The target was a bacterial ASCH domain-containing protein.

Target sequence: MMIRSSPTRMRTSTASRPPDNISTPTMKPTTPPPAPFEDAVTFQFGDSPELADALLTLVLAGTKTATCGALHHFNDDEPVPRAGRRDVVLDGKGRPACVIETTSILIQRFDQVDEAFAVAEGEGPFPVWRDEHIAYFERNGGYAPDMLLVCERFRVVHIFDRQAS

Starting nanobody, numbered sequentially along the chain: EVQLVESGGGLVQPGGSLRLSCAASGFTISDYGMSWVRQAPGKGLEWIGVIQEDGRAYYNPSLKSLVTISRDNSKNTLYLQMNSLRAEDTATYYCARGGILITTEGPYPMGIWGQGTTVTVSS

Backbone model:
């Protein structure tokens, strides 16, 4: 069984806006990303250190090549990504682990997501993906079958040498 | 033959407003979701928003205070109203039919899109 899917994005900027409801844990890197990625967006997958490590393992294995988020979760501090943007993925201890590049973005309704995309998230078969995402969105801002998703595909473009610490 | 042709671009001063048009031929725009995207010089494509078949519009949250998407079904034309323009809004603006697949290679290949119209925001 795949670990519960959650398209969680961490905020790495501390702009002066107040936290809204504190709905997503914020993880900061424990070491700065090395050059040339010093200024890249950093984030963990998931909402716990254990889930971050599990989802990262899927990414590094090539099993997870996609992620999605609800359009209503994006804001000025976490904008909808552009194709070609490179982000640093952190492990569960907040250390830079790899760099992913967004290769495509598809803005579509929840009810338009197909099996190929759902399987590409690497977190289980399509019915499991669907039920888990419905439950997630019901807890996080609301679910409707025609709600818009930002569906991203990505590839790993760099893997950092993570030393034992 | 299905075509989309954008127009209305040009030079505008910061703080100004501009309305872009996208004339569609070969299909009825109210039968599809219709989208706007843009590409600033040296940057990747940025999704602006969509107007769905039923007329509801949805926007990139970082742009929603600046833009409005509408359509005139009798003219088969899509519009993008932009207000309070800033230098960073300088870009080529494209309209497209359906869901937008945005890749590093451009605003294709899954849909019909136009040639673009260029907006330059400068003093």

All structures and binding effects described here were predicted from modelled interfaces rather than measured.

## Asparagine at 101, glutamine at 103

For predicted binding, putting asparagine in place of the binder's Leu101 and glutamine in place of its Thr103 was harmful. In the starting design, which served as the first reference, these CDR3 residues lightly brushed the target's strand from Thr103 to Leu106. The variant could not be placed reliably on the target. Losing a greasy side chain near Leu106 may have mattered, but the mutations were not tested separately.

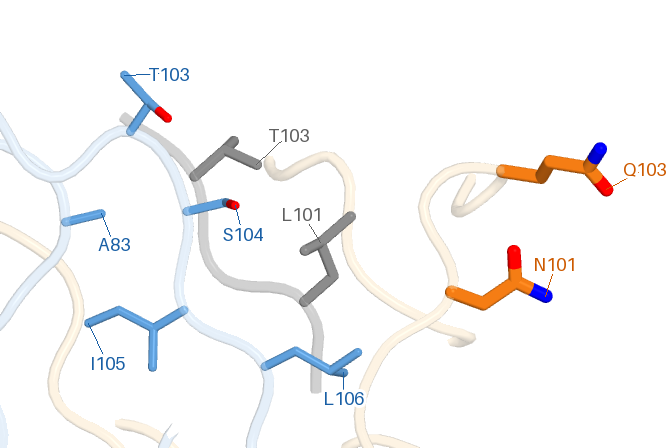
Asn101 and Gln103 overlaid on the reference pose near target Ala83 and Thr103 to Leu106, with old side chains gray, new ones orange and target residues blue. Dashes in these pictures mark polar contacts in a single prediction; a bond that most other predictions lack is treated as absent in the text.

## Tryptophan at 100, serine at 104

With tryptophan in place of Ile100 and serine in place of Thr104, the nanobody was predicted to bind far more loosely than the reference. Ile100 had grazed the target's Ile105, Leu106 and Ile107, while Thr104 had rested against its Ala83. No dependable pose emerged, so the added bulk at 100 and the lost methyl group at 104 both remained suspects.

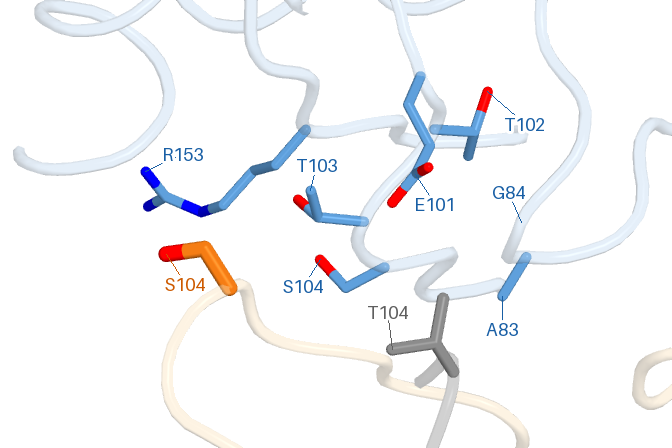
Serine in place of Thr104, overlaid on the reference pose near target Ala83, Gly84 and Glu101 to Ser104.

## Phenylalanine at 100

Phenylalanine in place of Ile100 appeared to impair modelled binding. Isoleucine had sat lightly against the target strand, and this variant had no convincing pose. Both residues are hydrophobic, so the ring's shape may have suited this version of the loop less well.

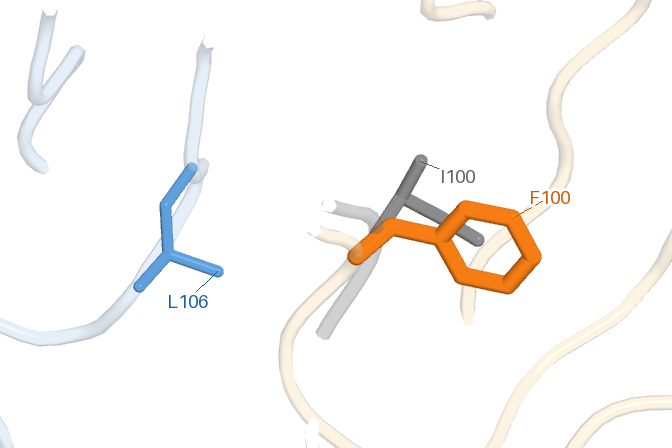
Phenylalanine in place of Ile100, beside target Leu106.

## Phenylalanine at 100, methionine at 103

Benchmarked against the reference, the variant with phenylalanine in place of Ile100 and methionine in place of Thr103 ranked about equally for predicted binding. Both new side chains skimmed the same target residues as the old ones. Methionine seemed to offset the cost of phenylalanine, though the contacts did not show how. The reference stayed unchanged.

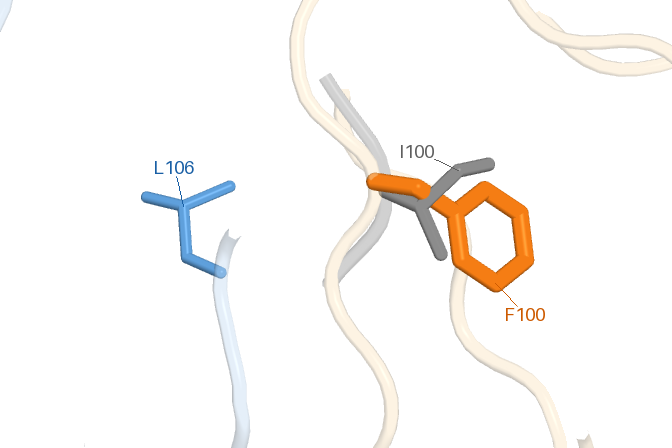
The Phe100 mutation of this pair, beside target Leu106.

## Tryptophan at 58, arginine at 100

The variant with tryptophan in place of Tyr58 and arginine in place of Ile100, set against the reference, was a far weaker predicted binder. Tyr58, in CDR2, had packed against the target's Leu148, and the variant had no reliable pose. A larger ring there, or a charge beside the strand's greasy residues, could have been responsible.

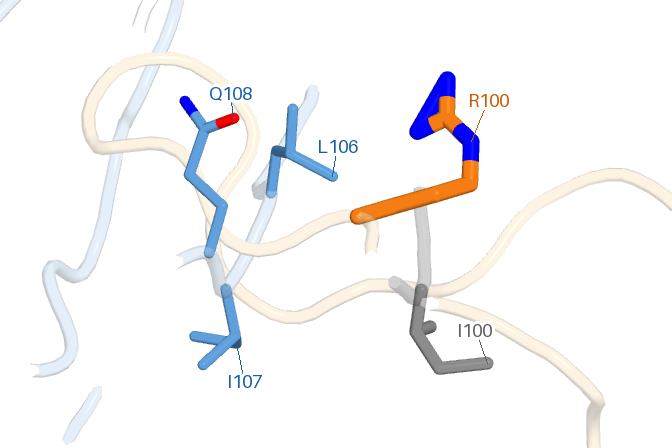
Arginine in place of Ile100, overlaid on the reference pose near target Leu106, Ile107 and Gln108.

## Lysine at 99

For predicted binding, lysine in place of Gly99 was highly beneficial. Lacking a side chain, this CDR3 glycine had scarcely reached the target's Leu106 and Ile107. Lysine hydrogen-bonded to target Gln108 and lay against Gln112, probably helped by its long reach and polar tip. Although the binder's Pro61 lost contact with target Asn75, this variant became the reference.

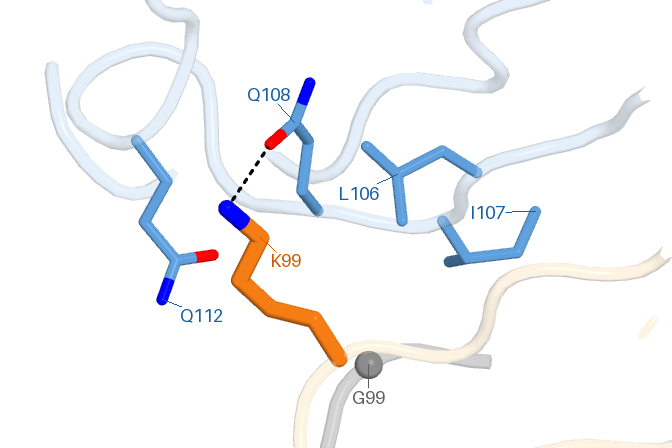
Lysine in place of Gly99, with target Leu106, Ile107, Gln108 and Gln112.

## Isoleucine at 99

Next came isoleucine in place of Lys99, and the result was a looser predicted binder than the reference. Isoleucine packed against the target's Leu106 and Gln112 but could not hydrogen-bond to Gln108. Extra packing by the binder's Pro61 and Thr104 did not compensate, suggesting that a flexible, polar-tipped side chain suited this position better.

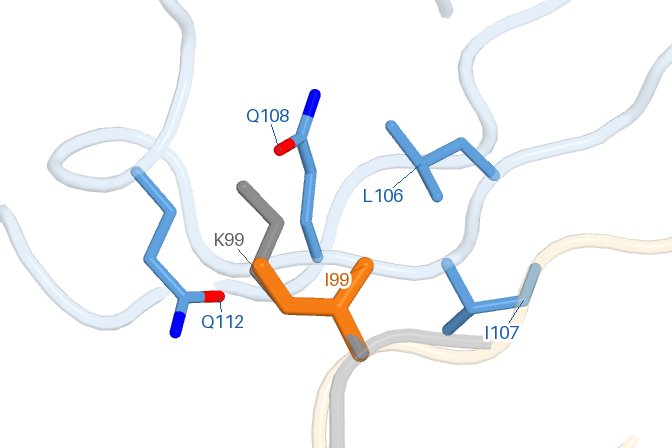
Isoleucine in place of Lys99, with target Leu106, Ile107, Gln108 and Gln112.

## Valine at 100, glutamate at 104

Valine in place of Ile100, together with glutamate in place of Thr104, appeared to impair modelled binding severely. Position 100 lost the backbone hydrogen bond to target Ile107 that it made in the reference. Glu104 packed against target Ala83 and Gly84 but brought its negative charge near Glu101. Elsewhere, the binder's Asp54 approached the similarly charged target Asp146, and its Asn60 left target Val80. Repulsion plausibly contributed, though neither mutation was isolated.

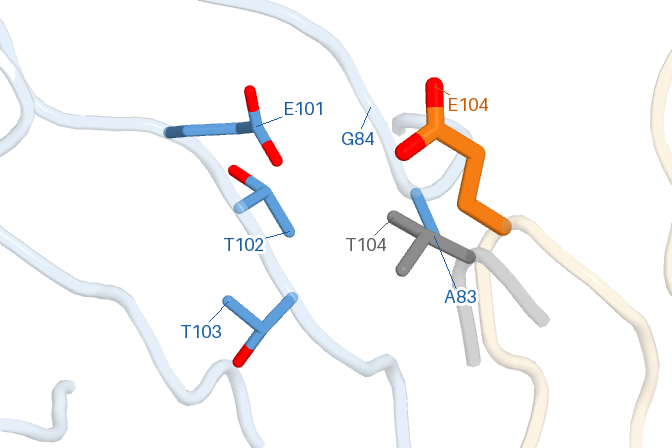
Glutamate in place of Thr104, near target Ala83, Gly84 and Glu101.

## Isoleucine at 101, glycine at 108

Compared with the reference, the variant with isoleucine in place of Leu101 and glycine in place of Tyr108 ranked higher for predicted binding. Ile101 leaned on target Leu106 as leucine had, and binder position 108 made no lasting target contact in either form. Lys99 lost its contacts with both target glutamines, and Ile100 lost its backbone bond, so the contacts did not explain the gain. Both mutations were carried into the new reference.

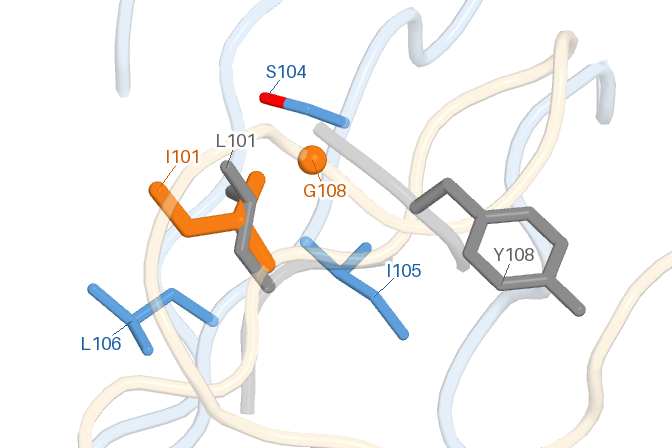
Isoleucine in place of Leu101 and glycine in place of Tyr108, with target Ser104, Ile105 and Leu106.

## Tyrosine at 50, serine at 103

With tyrosine in place of Val50 and serine in place of Thr103, the variant was expected to bind far more weakly than the reference. Val50, in CDR2, had just reached target Leu148, whereas tyrosine found no stable contact. Serine kept threonine's faint contacts, but the salt bridge from the binder's Arg56 to target Asp146 disappeared. The bulky tyrosine may have disturbed CDR2, although serine's share was unknown.

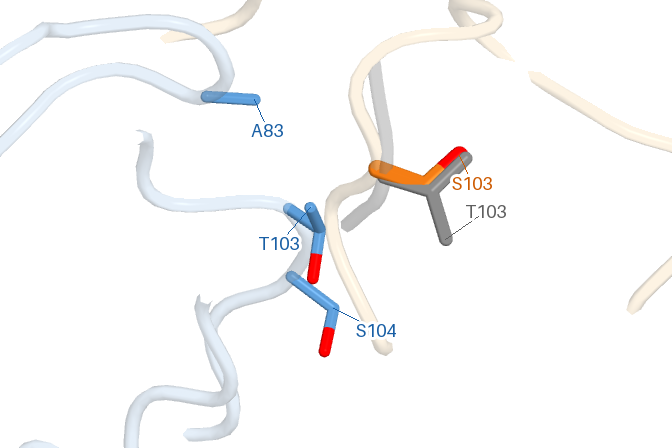
Serine in place of the binder's Thr103, near target Ala83, Thr103 and Ser104.

## Serine at 56, valine at 100

For predicted binding, combining serine in place of Arg56 with valine in place of Ile100 was essentially inconsequential. Serine gave up the salt bridge to target Asp146, while valine brushed target Ile105 and Leu106 just as isoleucine had. The bridge therefore seemed dispensable, at least in this pairing. Neither mutation was kept.

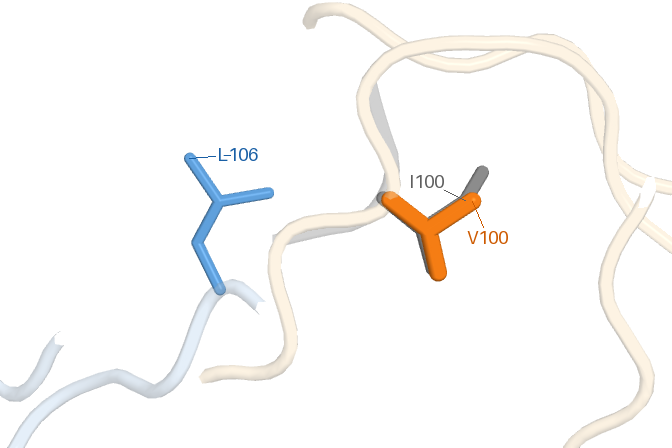
Valine in place of Ile100, beside target Leu106.

## Valine at 59, glycine at 110

Valine in place of Tyr59 and glycine in place of Met110 were evaluated together, giving a tighter predicted binder than the reference. Position 59, in CDR2, stayed in glancing contact with target Leu71, and position 110, in CDR3, had no persistent target contact before or after. The binder's Pro61, however, now packed against Leu71. Smaller side chains may have let it settle closer, though neither mutation could be credited alone. This variant became the reference.

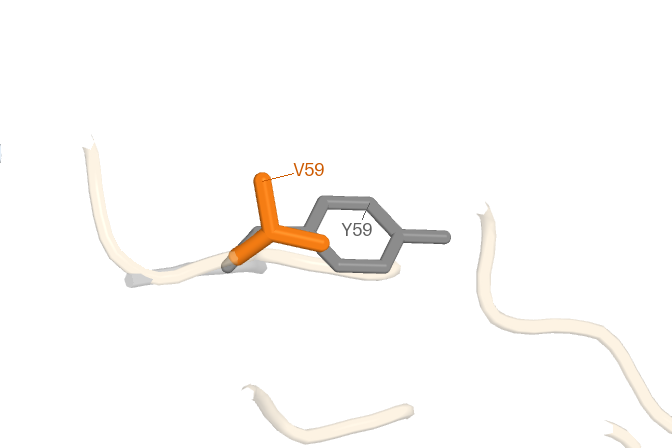
Valine in place of Tyr59, with no target residue close enough to be drawn.

## Tryptophan at 103

Tryptophan in place of the binder's Thr103 appeared to impair computed binding. The ring packed against target Ser104, which threonine had only grazed, and the binder's Thr104 gained hydrogen bonds to the backbone of target Gly84 and Thr102. However, framework Arg38 came near the target's Arg82, and repulsion between them may have outweighed those gains.

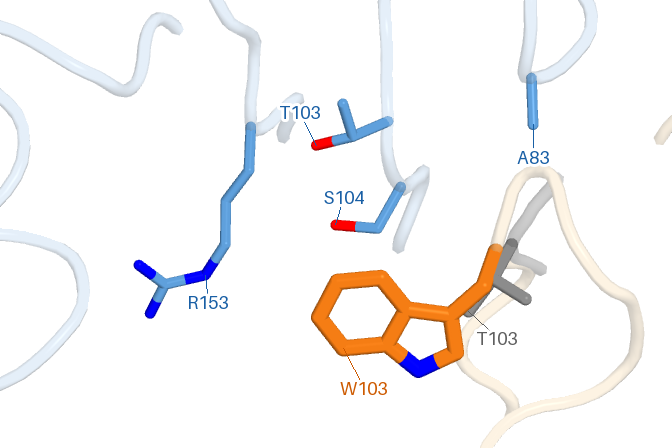
Tryptophan in place of the binder's Thr103, with target Ala83, Thr103, Ser104 and Arg153.

## Lysine at 56, phenylalanine at 101

Against the reference, the variant with lysine in place of Arg56 and phenylalanine in place of Ile101 ranked lower for predicted binding. Lysine kept the positive charge but not the salt bridge to target Asp146. Phenylalanine reached target Ser104 as well as Leu106, and Ile100 regained its backbone bond to target Ile107. Since losing the bridge had been tolerated earlier, the contacts offered no clear cause.

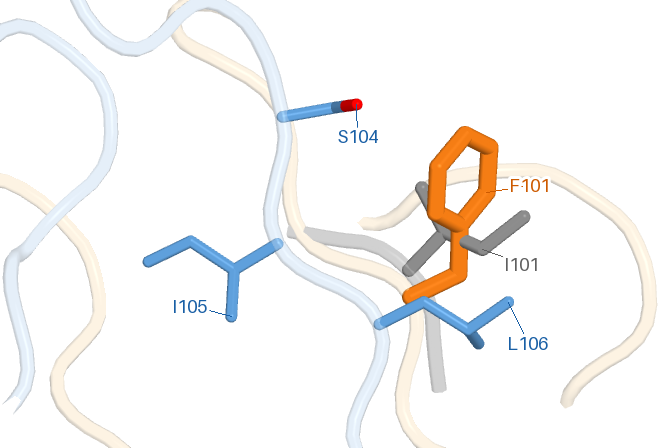
Phenylalanine in place of Ile101, with target Ser104, Ile105 and Leu106.

## Valine at 104

The variant with valine in place of Thr104, set against the reference, was a roughly equivalent predicted binder. Valine, similar in shape to threonine, still rested on target Ala83, although a backbone hydrogen bond to target Thr103 was lost. Shape seemed to matter more here than the hydroxyl group. The reference was retained.

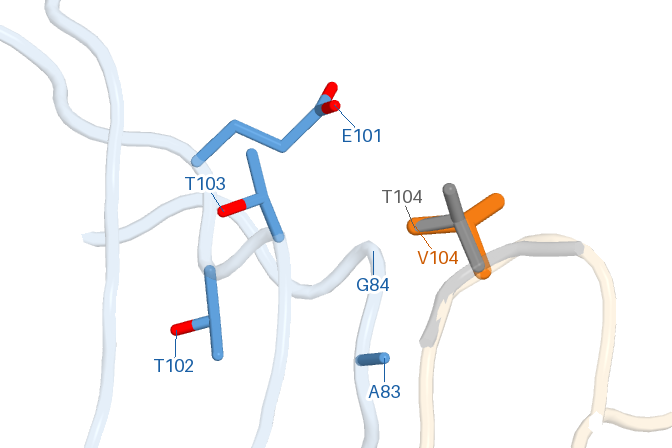
Valine in place of Thr104, near target Ala83, Gly84 and Glu101 to Thr103.

## What the predictions favored

The best design overall carried Val59, Lys99, Ile101, Gly108 and Gly110. It ranked far above the start for predicted binding, with a confidently modelled interface.

Final sequence: EVQLVESGGGLVQPGGSLRLSCAASGFTISDYGMSWVRQAPGKGLEWIGVIQEDGRAYVNPSLKSLVTISRDNSKNTLYLQMNSLRAEDTATYYCARGKIIITTEGPGPGGIWGQGTTVTVSS

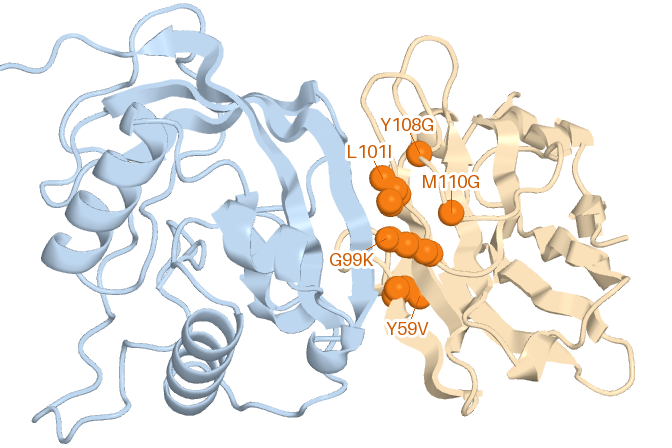
The final complex, with the target pale blue, the binder pale orange and side chains that differ from the start as orange spheres.

The predictions favored a CDR3 running along the target's strand, with backbone hydrogen bonds from binder Ile102 to target Ile105 and from binder Thr104 to target Thr103. Lysine at 99 gave the clearest single gain, although it ended up against target Leu106 rather than the glutamines. Position 101 suited an aliphatic side chain on that same leucine, and 104 suited compact, branched threonine or valine on target Ala83. Smaller residues at 59, 108 and 110 accompanied gains, but only within paired mutations.

Outside CDR3, the favored design set aromatic Trp47 against target Leu71 and Ile107, and Tyr58 against Leu148. Its Asn60 met target Val80, Pro61 met Leu71 and Phe74, and Gln52 met Arg109. Salt bridges joined binder Glu46 to target Arg82 and the apparently replaceable Arg56 to Asp146.

The predictions generally disfavored variants with bulky rings at binder positions 50, 100, 101 or 103, arginine at 100, or like charges near the target's Arg82, Glu101 or Asp146, though much of that evidence came from paired mutations. Extra contacts alone did not guarantee better predicted binding.